# Reading a Nanobody Interface on the Mitochondrial Rieske Protein

The residue to notice first on this target is a histidine. It closes a Cys-Pro-Cys-His stretch in the Rieske subunit of the cytochrome b-c1 complex, a protein known for holding an iron-sulfur cluster through cysteine and histidine side chains. The binder is a nanobody, a single antibody domain that reaches its target mainly through three loops, CDR1, CDR2 and CDR3.

The structures and effects described here are computed predictions; they are likely, but none has been checked by experiment.

Target sequence: MTFMWTGKPLFVRHRTEKEITAEQNIALSELRDPQHDKDRVTNPTWVIIIGVCTHLGCVPIANAGDYGGYYCPCHGSHYDASGRMRKGPAPLNLEVPYYEFPDEDTVIVG

Starting nanobody sequence: QVQLQESGGGLVQAGGSLRLSCAASGYTGDIDYMGWYRQAPGKEREFVAAIFIKDGTDYADSVKGRFTISRDNAKNTVYLQMNSLKPEDTAVYYCAAHFPDIGPELYWGQGTQVTVSS

The two are predicted to dock like this:
Amino acid sequence: MTFMWTGKPLFVRHRTEKEITAEQNIALSELRDPQHDKDRVTNPTWVIIIGVCTHLGCVPIANAGDYGGYYCPCHGSHYDASGRMRKGPAPLNLEVPYYEFPDEDTVIVG
Amino acid sequence: QVQLQESGGGLVQAGGSLRLSCAASGYTGDIDYMGWYRQAPGKEREFVAAIFIKDGTDYADSVKGRFTISRDNAKNTVYLQMNSLKPEDTAVYYCAAHFPDIGPELYWGQGTQVTVSS
Repeated sequence: MTFMWTGKPLFVRHRTEKEITAEQNIALSELRDPQHDKDRVTNPTWVIIIGVCTHLGCVPIANAGDYGGYYCPCHGSHYDASGRMRKGPAPLNLEVPYYEFPDEDTVIVG
Repeated sequence: QVQLQESGGGLVQAGGSLRLSCAASGYTGDIDYMGWYRQAPGKEREFVAAIFIKDGTDYADSVKGRFTISRDNAKNTVYLQMNSLKPEDTAVYYCAAHFPDIGPELYWGQGTQVTVSS
């Protein structure tokens, strides 16, 4: 799902058990911007990230690319289902904003 | 209403070639991403190739050097030239496109079957 937040796209992704397990199993040594999946989420089922490519600021496309996550069409950056940088020119993972889940149907961002 | 129509699938012997086409219709604005994905029986859909802004291209490692993606902008059509085909390339091949003026989602074709016999 994509929302607008503070003038930026906000991606909210519901992950399957398979997606969660796959992202938790990625070794930090494989990552250009090392960050364990557990440190990017509060509930592994939900990924909340800013949809601004860290290369030059284009909006990535969800469910595209080779890593089951996001793909930036401007210069071909691939992000995984945790929003982490996996291939291409971008230097950093997609940003995780501050957010809270007051209940299972509600998220408050910022 | 936007539609993507794949064509060019079929049965081919290992070592052979096929050329897939995907035409976008019902849309006159820009297309900033067109790509090919495939799904074999019992497996998840996987990335094959993409063509994006300024004809930048990207390929899955398993097809690099054998498959070539290209585009005819005048026809809003993307092509996938598949050479040196192997039985493991057998799958339904799906075209995908992104239309920035419509929204953030990919649009998907219905798929075309490619079967590579040994």

Numbering is sequential along each chain, so binder positions do not follow a standard antibody scheme.

The histidine is target His75. Around it lie target Tyr71, Pro73, Cys74, Gly76 and His78, facing the binder's CDR2. Binder Phe52 packed against most of this patch, while binder Asp58 hydrogen-bonded to His78 and formed a salt bridge with target Lys87. Binder CDR3 covered a second area: Leu106 sat on target Ile61 and Ala64, and Pro104 on target Thr2. Binder Asp32 and Tyr33, in CDR1, touched Pro73 and Ile61/Tyr71 respectively. The starting design was the first running best.

## 1. Ala50Tyr + Phe52Val + Leu106Glu

This mutant combined two substitutions in CDR2, Ala50Tyr and Phe52Val, with one in CDR3, Leu106Glu. Predicted binding was strongly reduced, and the starting design remained the running best. Ala50 had only grazed target Tyr71, whereas Phe52 had packed on Tyr71, Pro73, Cys74, His75 and Gly76, and Leu106 on Ile61 and Ala64. The model gave no reliable placement for the mutant, so its new contacts are unknown. One plausible inference is that a charged Glu suited the nonpolar Ile61/Ala64 surface poorly, though the three effects cannot be separated.

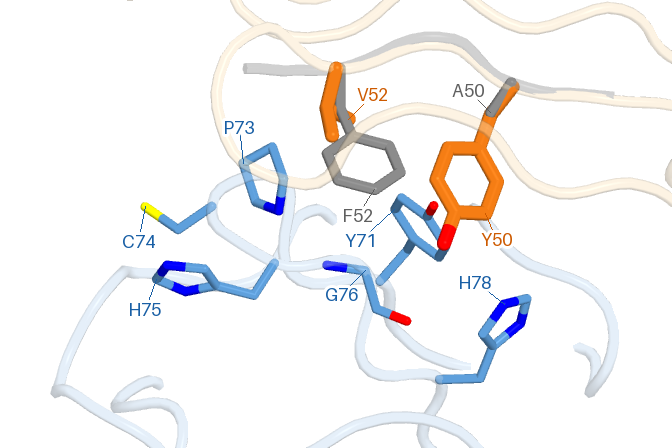
Binder substitutions Phe52Val and Ala50Tyr near target Tyr71, Pro73, Cys74, His75, Gly76 and His78, with the old side chains gray, the new ones orange and the target's residues blue; the mutant is laid onto the earlier design's pose. In every panel, a dashed line is a polar contact in that particular model; only those that persist from model to model count as bonds in the text.

## 2. Asp32Ser + Ile53Thr + Asp58His

Here CDR1 received Asp32Ser, and CDR2 received Ile53Thr and Asp58His. The combination was predicted to be strongly deleterious, so it was not carried forward. In the running best, Asp32 packed on target Pro73, and Ile53 packed on Pro73 and Cys74 while its backbone hydrogen-bonded with that of Pro73. Asp58 held His78 and Lys87. No trustworthy pose emerged to show what replaced these contacts. Exchanging a negative Asp for His probably cost the salt bridge with positively charged Lys87.

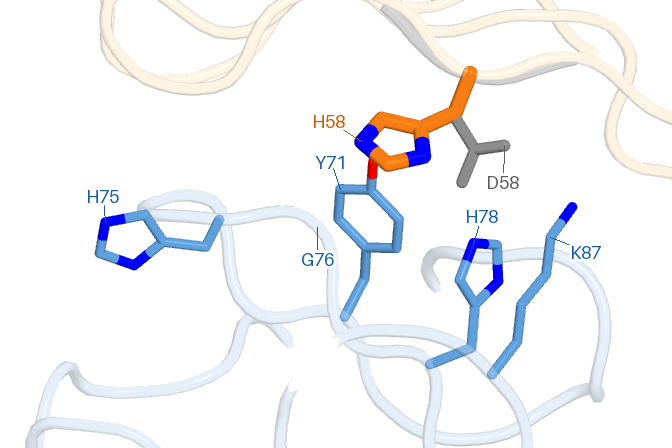
Binder substitution Asp58His near target Tyr71, His75, Gly76, His78 and Lys87, with the mutant laid onto the earlier design's pose.

## 3. Phe52Ser + Leu106Asn

This mutant changed one large nonpolar residue in CDR2, Phe52Ser, and one in CDR3, Leu106Asn. It was predicted to bind much worse than the running best, which was kept. Phe52 had covered the patch from Tyr71 to Gly76 on the target, and Leu106 had covered Ile61 and Ala64. The mutant's own contacts could not be read with confidence. A likely reason for the loss is that both substitutions put small or polar side chains where nonpolar bulk had been packing.

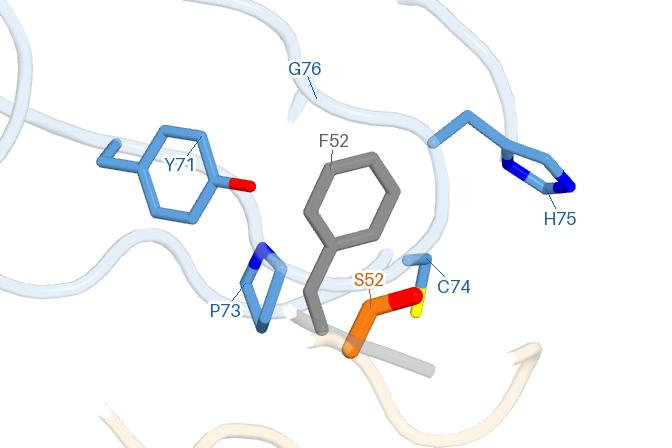
Binder substitution Phe52Ser near target Tyr71, Pro73, Cys74, His75 and Gly76.

## 4. Asp58Ser + Leu106Asn

Asp58Ser in CDR2 was paired with Leu106Asn in CDR3. The pair was predicted to impair binding severely, leaving the running best in place. Asp58 had supplied a hydrogen bond to target His78 and a salt bridge to target Lys87; Leu106 had packed on Ile61 and Ala64. The interface was not confidently modelled after the change. Ser carries no charge, so it could not have kept the salt bridge, but the share of the loss due to each substitution is unknown.

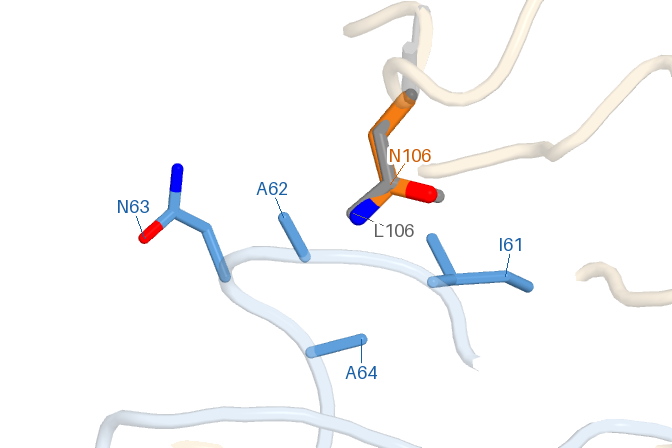
Binder substitution Leu106Asn near target Ile61, Ala62, Asn63 and Ala64, with the mutant laid onto the earlier design's pose.

## 5. Asp32Thr + Leu106Ala

This mutant joined Asp32Thr in CDR1 to Leu106Ala in CDR3. Predicted binding was reduced by a large margin, and neither substitution was kept. Asp32 had packed on target Pro73 and Leu106 on target Ile61 and Ala64, but the new arrangement was too uncertain to compare. Ala is nonpolar like Leu yet much smaller, so lost bulk over Ile61 may have contributed.

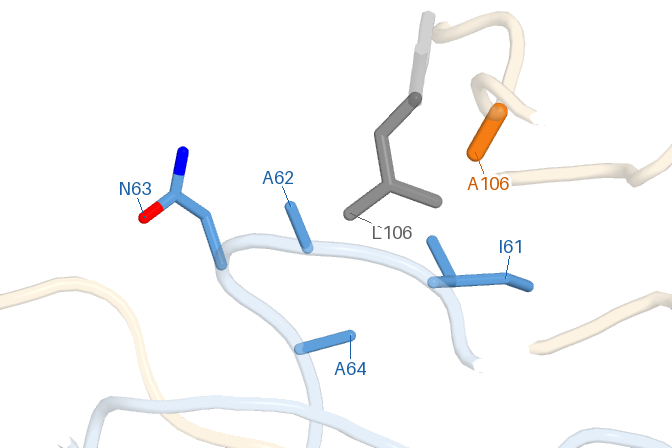
Binder substitution Leu106Ala near target Ile61, Ala62, Asn63 and Ala64.

## 6. Pro104Leu + Leu106Ile

Both substitutions fell in CDR3, and both exchanged one nonpolar residue for another: Pro104Leu and Leu106Ile. The mutant was nonetheless predicted to bind far worse, and the running best did not change. Pro104 had rested on target Thr2, and Leu106 on Ile61 and Ala64. Without a dependable pose, the contacts do not explain the result. It does caution against assuming that any nonpolar residue will serve at these positions.

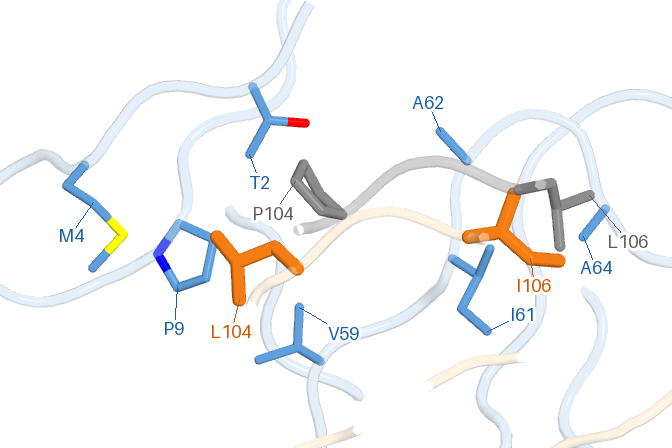
Binder substitutions Pro104Leu and Leu106Ile near target Thr2, Met4, Pro9, Val59, Ile61, Ala62 and Ala64.

## 7. Phe99Asp + Pro104Thr

This mutant also altered CDR3 twice, with Phe99Asp and Pro104Thr. The pair was predicted to improve binding, and it became the new running best. Position 99 had no steady contact with the target before or after the change. At position 104, Pro had only packed on target Thr2. Thr kept that packing, added Phe11, hydrogen-bonded to Thr2 and formed a backbone-to-backbone hydrogen bond with Ala62. The small polar side chain of Thr is a reasonable match for polar Thr2, although any contribution from Phe99Asp was not isolated.

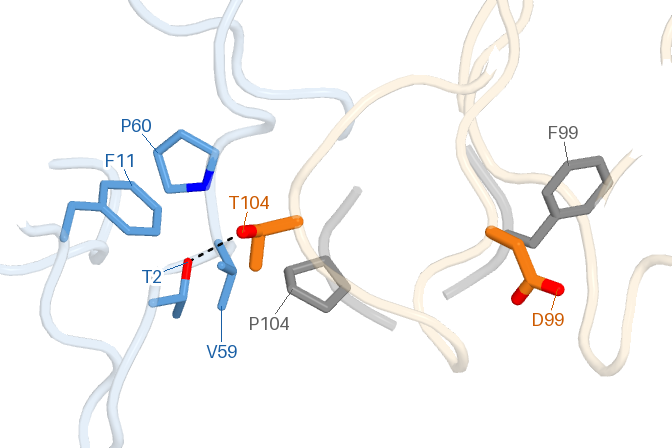
Binder substitutions Pro104Thr and Phe99Asp near target Thr2, Phe11, Val59 and Pro60.

## 8. Asp32Ala + Ala50Val + Glu105Tyr

One substitution was placed in each loop: Asp32Ala in CDR1, Ala50Val in CDR2 and Glu105Tyr in CDR3. Together they were predicted to be highly deleterious, so the previous mutant stayed the running best. Asp32 had packed on target Pro73. The other two had made only light contact, Ala50 with Tyr71 and Glu105 with Ile61, Ala62 and Asn63. The mutant's placement was unresolved, and such modest original contacts do not account for so large a loss.

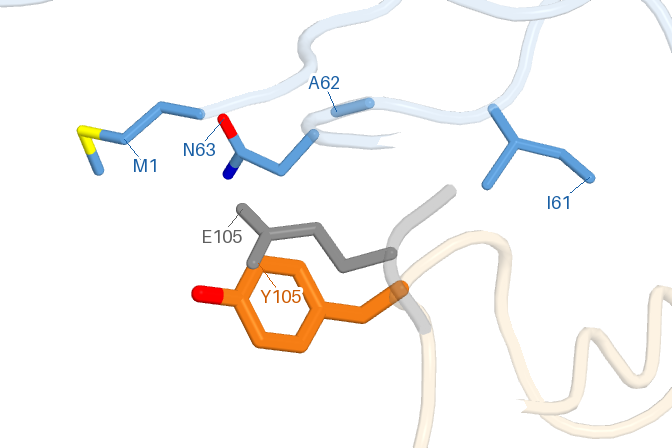
Binder substitution Glu105Tyr near target Met1, Ile61, Ala62 and Asn63, with the mutant laid onto the earlier design's pose.

## 9. Phe52Trp + Thr104Lys

CDR2 received a larger aromatic residue, Phe52Trp, and CDR3 a long charged one, Thr104Lys. Predicted binding dropped sharply, and the running best was retained. Phe52 had packed along target Tyr71, Pro73, Cys74, His75 and Gly76. Thr104 had bonded to Thr2, packed on Thr2 and Phe11, and paired through its backbone with Ala62. What became of these contacts could not be determined. Lys is longer than Thr and charged, which may have suited the space beside Phe11 poorly.

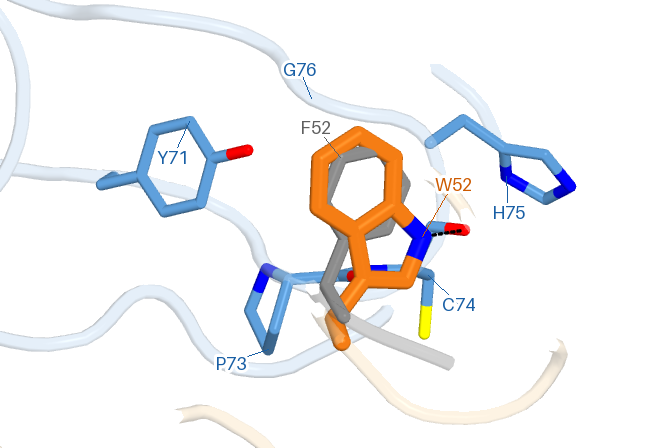
Binder substitution Phe52Trp near target Tyr71, Pro73, Cys74, His75 and Gly76.

## 10. Tyr33Leu + Gly56Lys

This mutant carried Tyr33Leu in CDR1 and Gly56Lys in CDR2. It was predicted to bind better than the running best and took its place. Tyr33 had packed on target Ile61 and Tyr71; Leu33 packed on Tyr71 and Pro73 instead. Position 56 had no steady target contact in either version. Nearby, binder Phe47 and Ala50 gained packing on Tyr71, while Phe52 lost Cys74 and Ile53 lost both its packing and its backbone hydrogen bond with Pro73. The smaller, fully nonpolar Leu may simply have suited the Tyr71/Pro73 surface, but the contacts shifted in both directions.

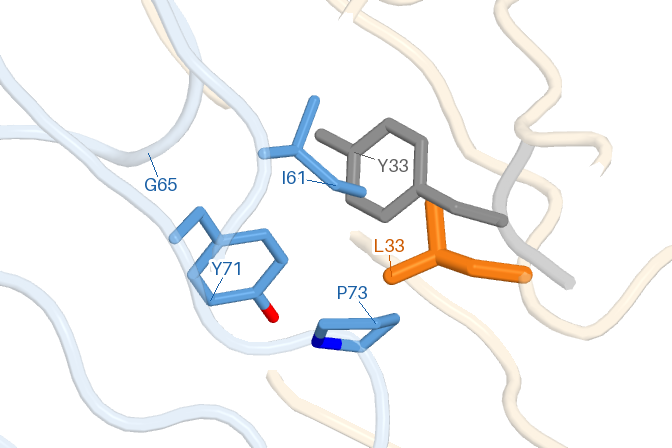
Binder substitution Tyr33Leu near target Ile61, Gly65, Tyr71 and Pro73.

## 11. Asp58Glu + Thr104Trp

Asp58Glu in CDR2 lengthened an acidic side chain, and Thr104Trp in CDR3 replaced a small residue with a large aromatic one. The mutant was predicted to bind much worse and was set aside. In the running best, Asp58 hydrogen-bonded to target Tyr71 and His78. Thr104 hydrogen-bonded to Thr2, packed on Phe11 and paired through its backbone with Ala62. The modelled interface was not dependable enough to trace the changes. Trp's much greater size is a likely problem at position 104, but the extra length of Glu58 may also have mattered.

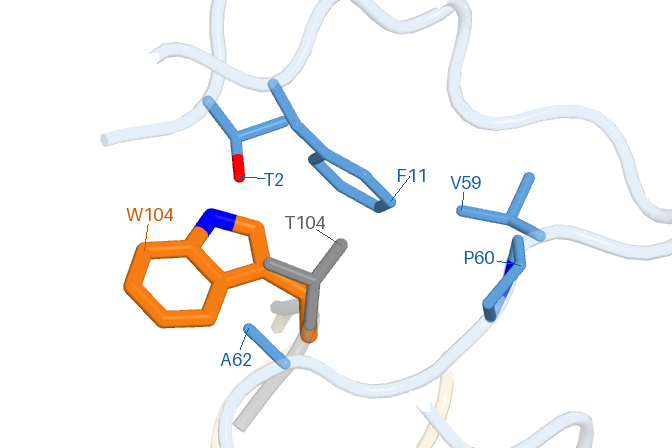
Binder substitution Thr104Trp near target Thr2, Phe11, Val59, Pro60 and Ala62, with the mutant laid onto the earlier design's pose.

## 12. Gly29Asp + Asp30Ser + Phe52Met

Two neighbouring substitutions in CDR1, Gly29Asp and Asp30Ser, were joined by Phe52Met in CDR2. The combination was predicted to be beneficial and became the running best. Neither CDR1 position steadily touched the target before or after. Met52 gave up packing on Tyr71 but kept Pro73, His75 and Gly76. Binder Lys56, already present, now hydrogen-bonded to the backbone of target Cys74 and packed on His75. Binder Glu46 also came close to target Asp66, a pairing of like charges that would not be expected to help. The new Lys56 contacts may explain part of the gain, though no single substitution can be credited.

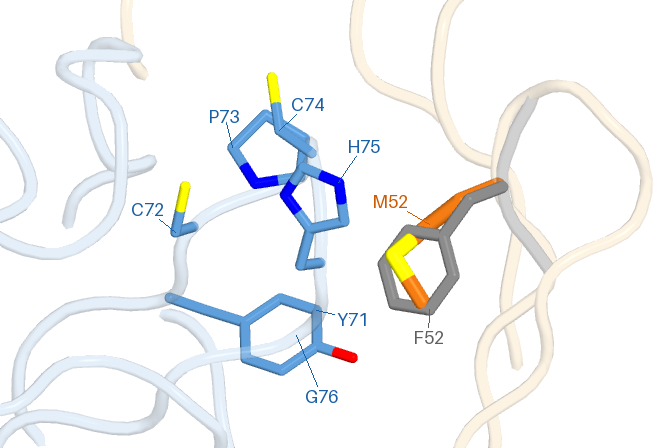
Binder substitution Phe52Met near target Tyr71, Cys72, Pro73, Cys74, His75 and Gly76.

## 13. Asp32Val + Glu105Asn

Both substitutions removed a negative charge: Asp32Val in CDR1 and Glu105Asn in CDR3. Predicted binding was greatly reduced, and the running best was left unchanged. Asp32 had packed on target Pro73, and Glu105 had lightly touched Ile61, Ala62 and Asn63; neither replacement held a steady contact. Elsewhere, Leu33 lost Ile61, and Lys56 lost its hydrogen bond to the Cys74 backbone. The close approach of Glu46 to Asp66 disappeared too. The loss of contacts across several loops is consistent with the poorer prediction.

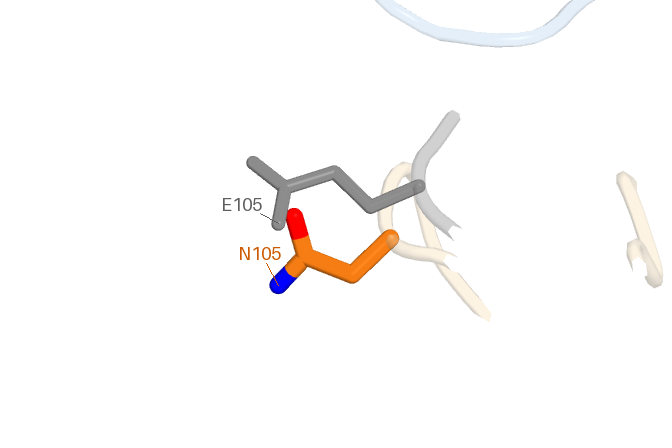
Binder substitution Glu105Asn, with the old binder laid onto the new pose and no target residue close enough to be drawn.

## 14. Asp32Pro + Asp58His + Leu106Phe

This mutant altered all three loops, with Asp32Pro in CDR1, Asp58His in CDR2 and Leu106Phe in CDR3. It was predicted to impair binding by a wide margin, so nothing was carried forward. The original residues had packed on target Pro73, hydrogen-bonded to target Tyr71 and His78, and packed on target Ile61 and Ala64, respectively. Their replacements could not be placed reliably. The loss of Asp58's negative charge is one possible cause among three.

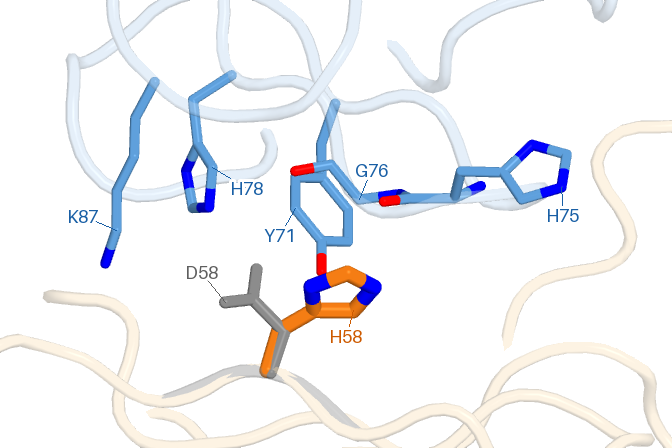
Binder substitution Asp58His near target Tyr71, His75, Gly76, His78 and Lys87, with the mutant laid onto the earlier design's pose.

## 15. Ala50Asn + Lys56Arg + Leu106Phe

CDR2 took Ala50Asn and Lys56Arg, and CDR3 took Leu106Phe. The result was predicted to be strongly deleterious, and the running best held. Yet the substituted positions kept their listed contacts: Asn50 with target Tyr71, Arg56 with the Cys74 backbone and His75, and Phe106 with Ile61 and Ala64. Around them, Met52 and Asp58 gained packing on Tyr71, while Phe47 lost Tyr71 and Met52 lost His75. Glu46 no longer lay near Asp66. These mixed shifts do not explain a loss of this size.

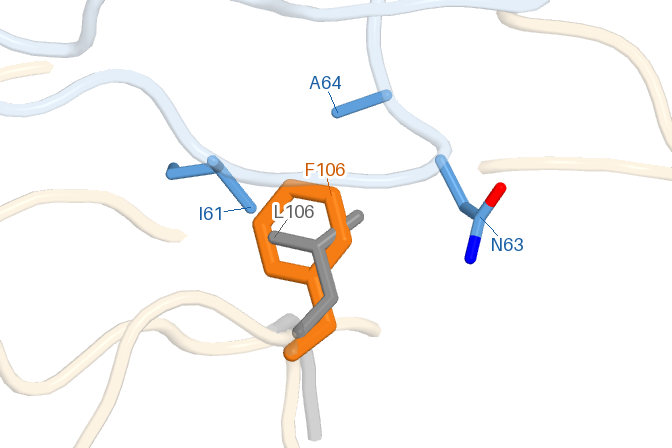
Binder substitution Leu106Phe near target Ile61, Asn63 and Ala64.

## 16. Asp58Asn + Glu105Asp

Asp58Asn in CDR2 removed a charge at nearly constant size, while Glu105Asp in CDR3 shortened an acidic side chain. The mutant was predicted to bind far worse than the running best and was not kept. Asp58 had hydrogen-bonded to target Tyr71 and His78, and Glu105 had made slight contact with Ile61, Ala62 and Asn63. The new interface remained unclear. The negative charge at position 58 may be important in itself, but Glu105Asp could have contributed.

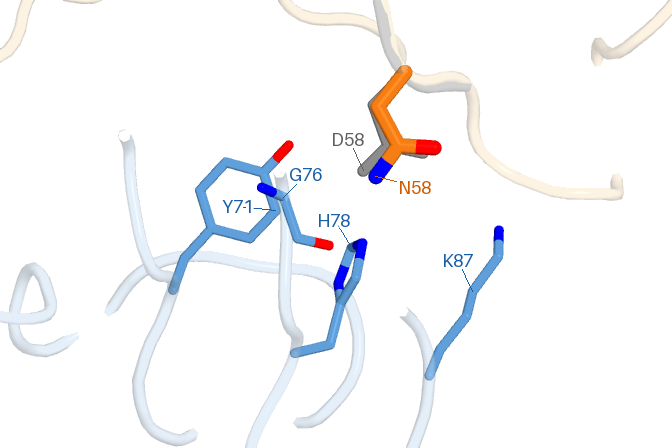
Binder substitution Asp58Asn near target Tyr71, Gly76, His78 and Lys87, with the mutant laid onto the earlier design's pose.

## The final design

The overall best was the mutant completed by Gly29Asp + Asp30Ser + Phe52Met, which also carried Phe99Asp, Pro104Thr, Tyr33Leu and Gly56Lys. It was predicted to bind far better than the starting design.

Final nanobody sequence: QVQLQESGGGLVQAGGSLRLSCAASGYTDSIDLMGWYRQAPGKEREFVAAIMIKDKTDYADSVKGRFTISRDNAKNTVYLQMNSLKPEDTAVYYCAAHDPDIGTELYWGQGTQVTVSS

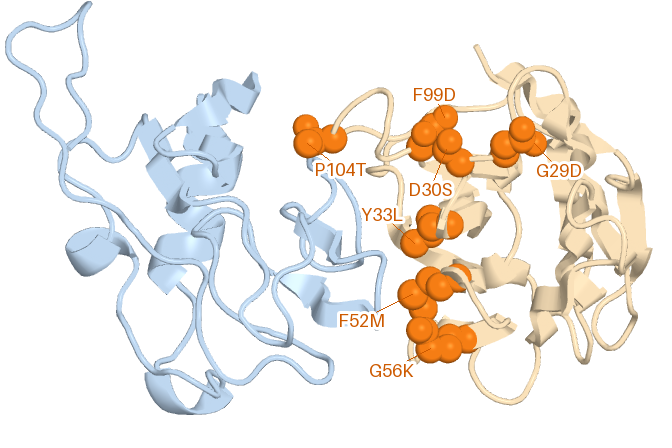
The whole final complex, with the target pale blue, the binder pale orange and the side chains that differ from the start shown as orange spheres.

## What this target wants from a binder

Around target His75, the predictions favor a nonpolar side chain at binder position 52. Met appeared in an improved mutant, while Val, Ser and Trp appeared in much poorer ones, so neither aromaticity nor sheer bulk is the rule. Lys56 adds a hydrogen bond to the Cys74 backbone and contact with His75. Arg kept both contacts but came in a poor combination, so Lys is the safer choice.

At position 58, the predictions favor Asp, which reaches target Tyr71 and His78. His, Ser, Asn and even Glu all came with large losses, suggesting that charge and length both matter. Asp32 is also best left alone: Ser, Thr, Ala, Val and Pro all accompanied large losses, though its packing on Pro73 does not fully explain why. Leu33 suits the nonpolar surface of Tyr71, Pro73 and Ile61, and Ala50 is best kept small.

In CDR3, Thr104 suits target Thr2, Phe11 and Ala62, while Leu, Lys and Trp there came with large losses. Leu106 is favored over Ile61 and Ala64; polar, smaller and even other large nonpolar replacements fared poorly. Glu105 is worth keeping despite its slight contacts.

Every mutant combined substitutions, so these lessons describe patterns, not isolated effects. The predictions favor keeping Asp32, Asp58 and Leu106, and testing future substitutions one at a time.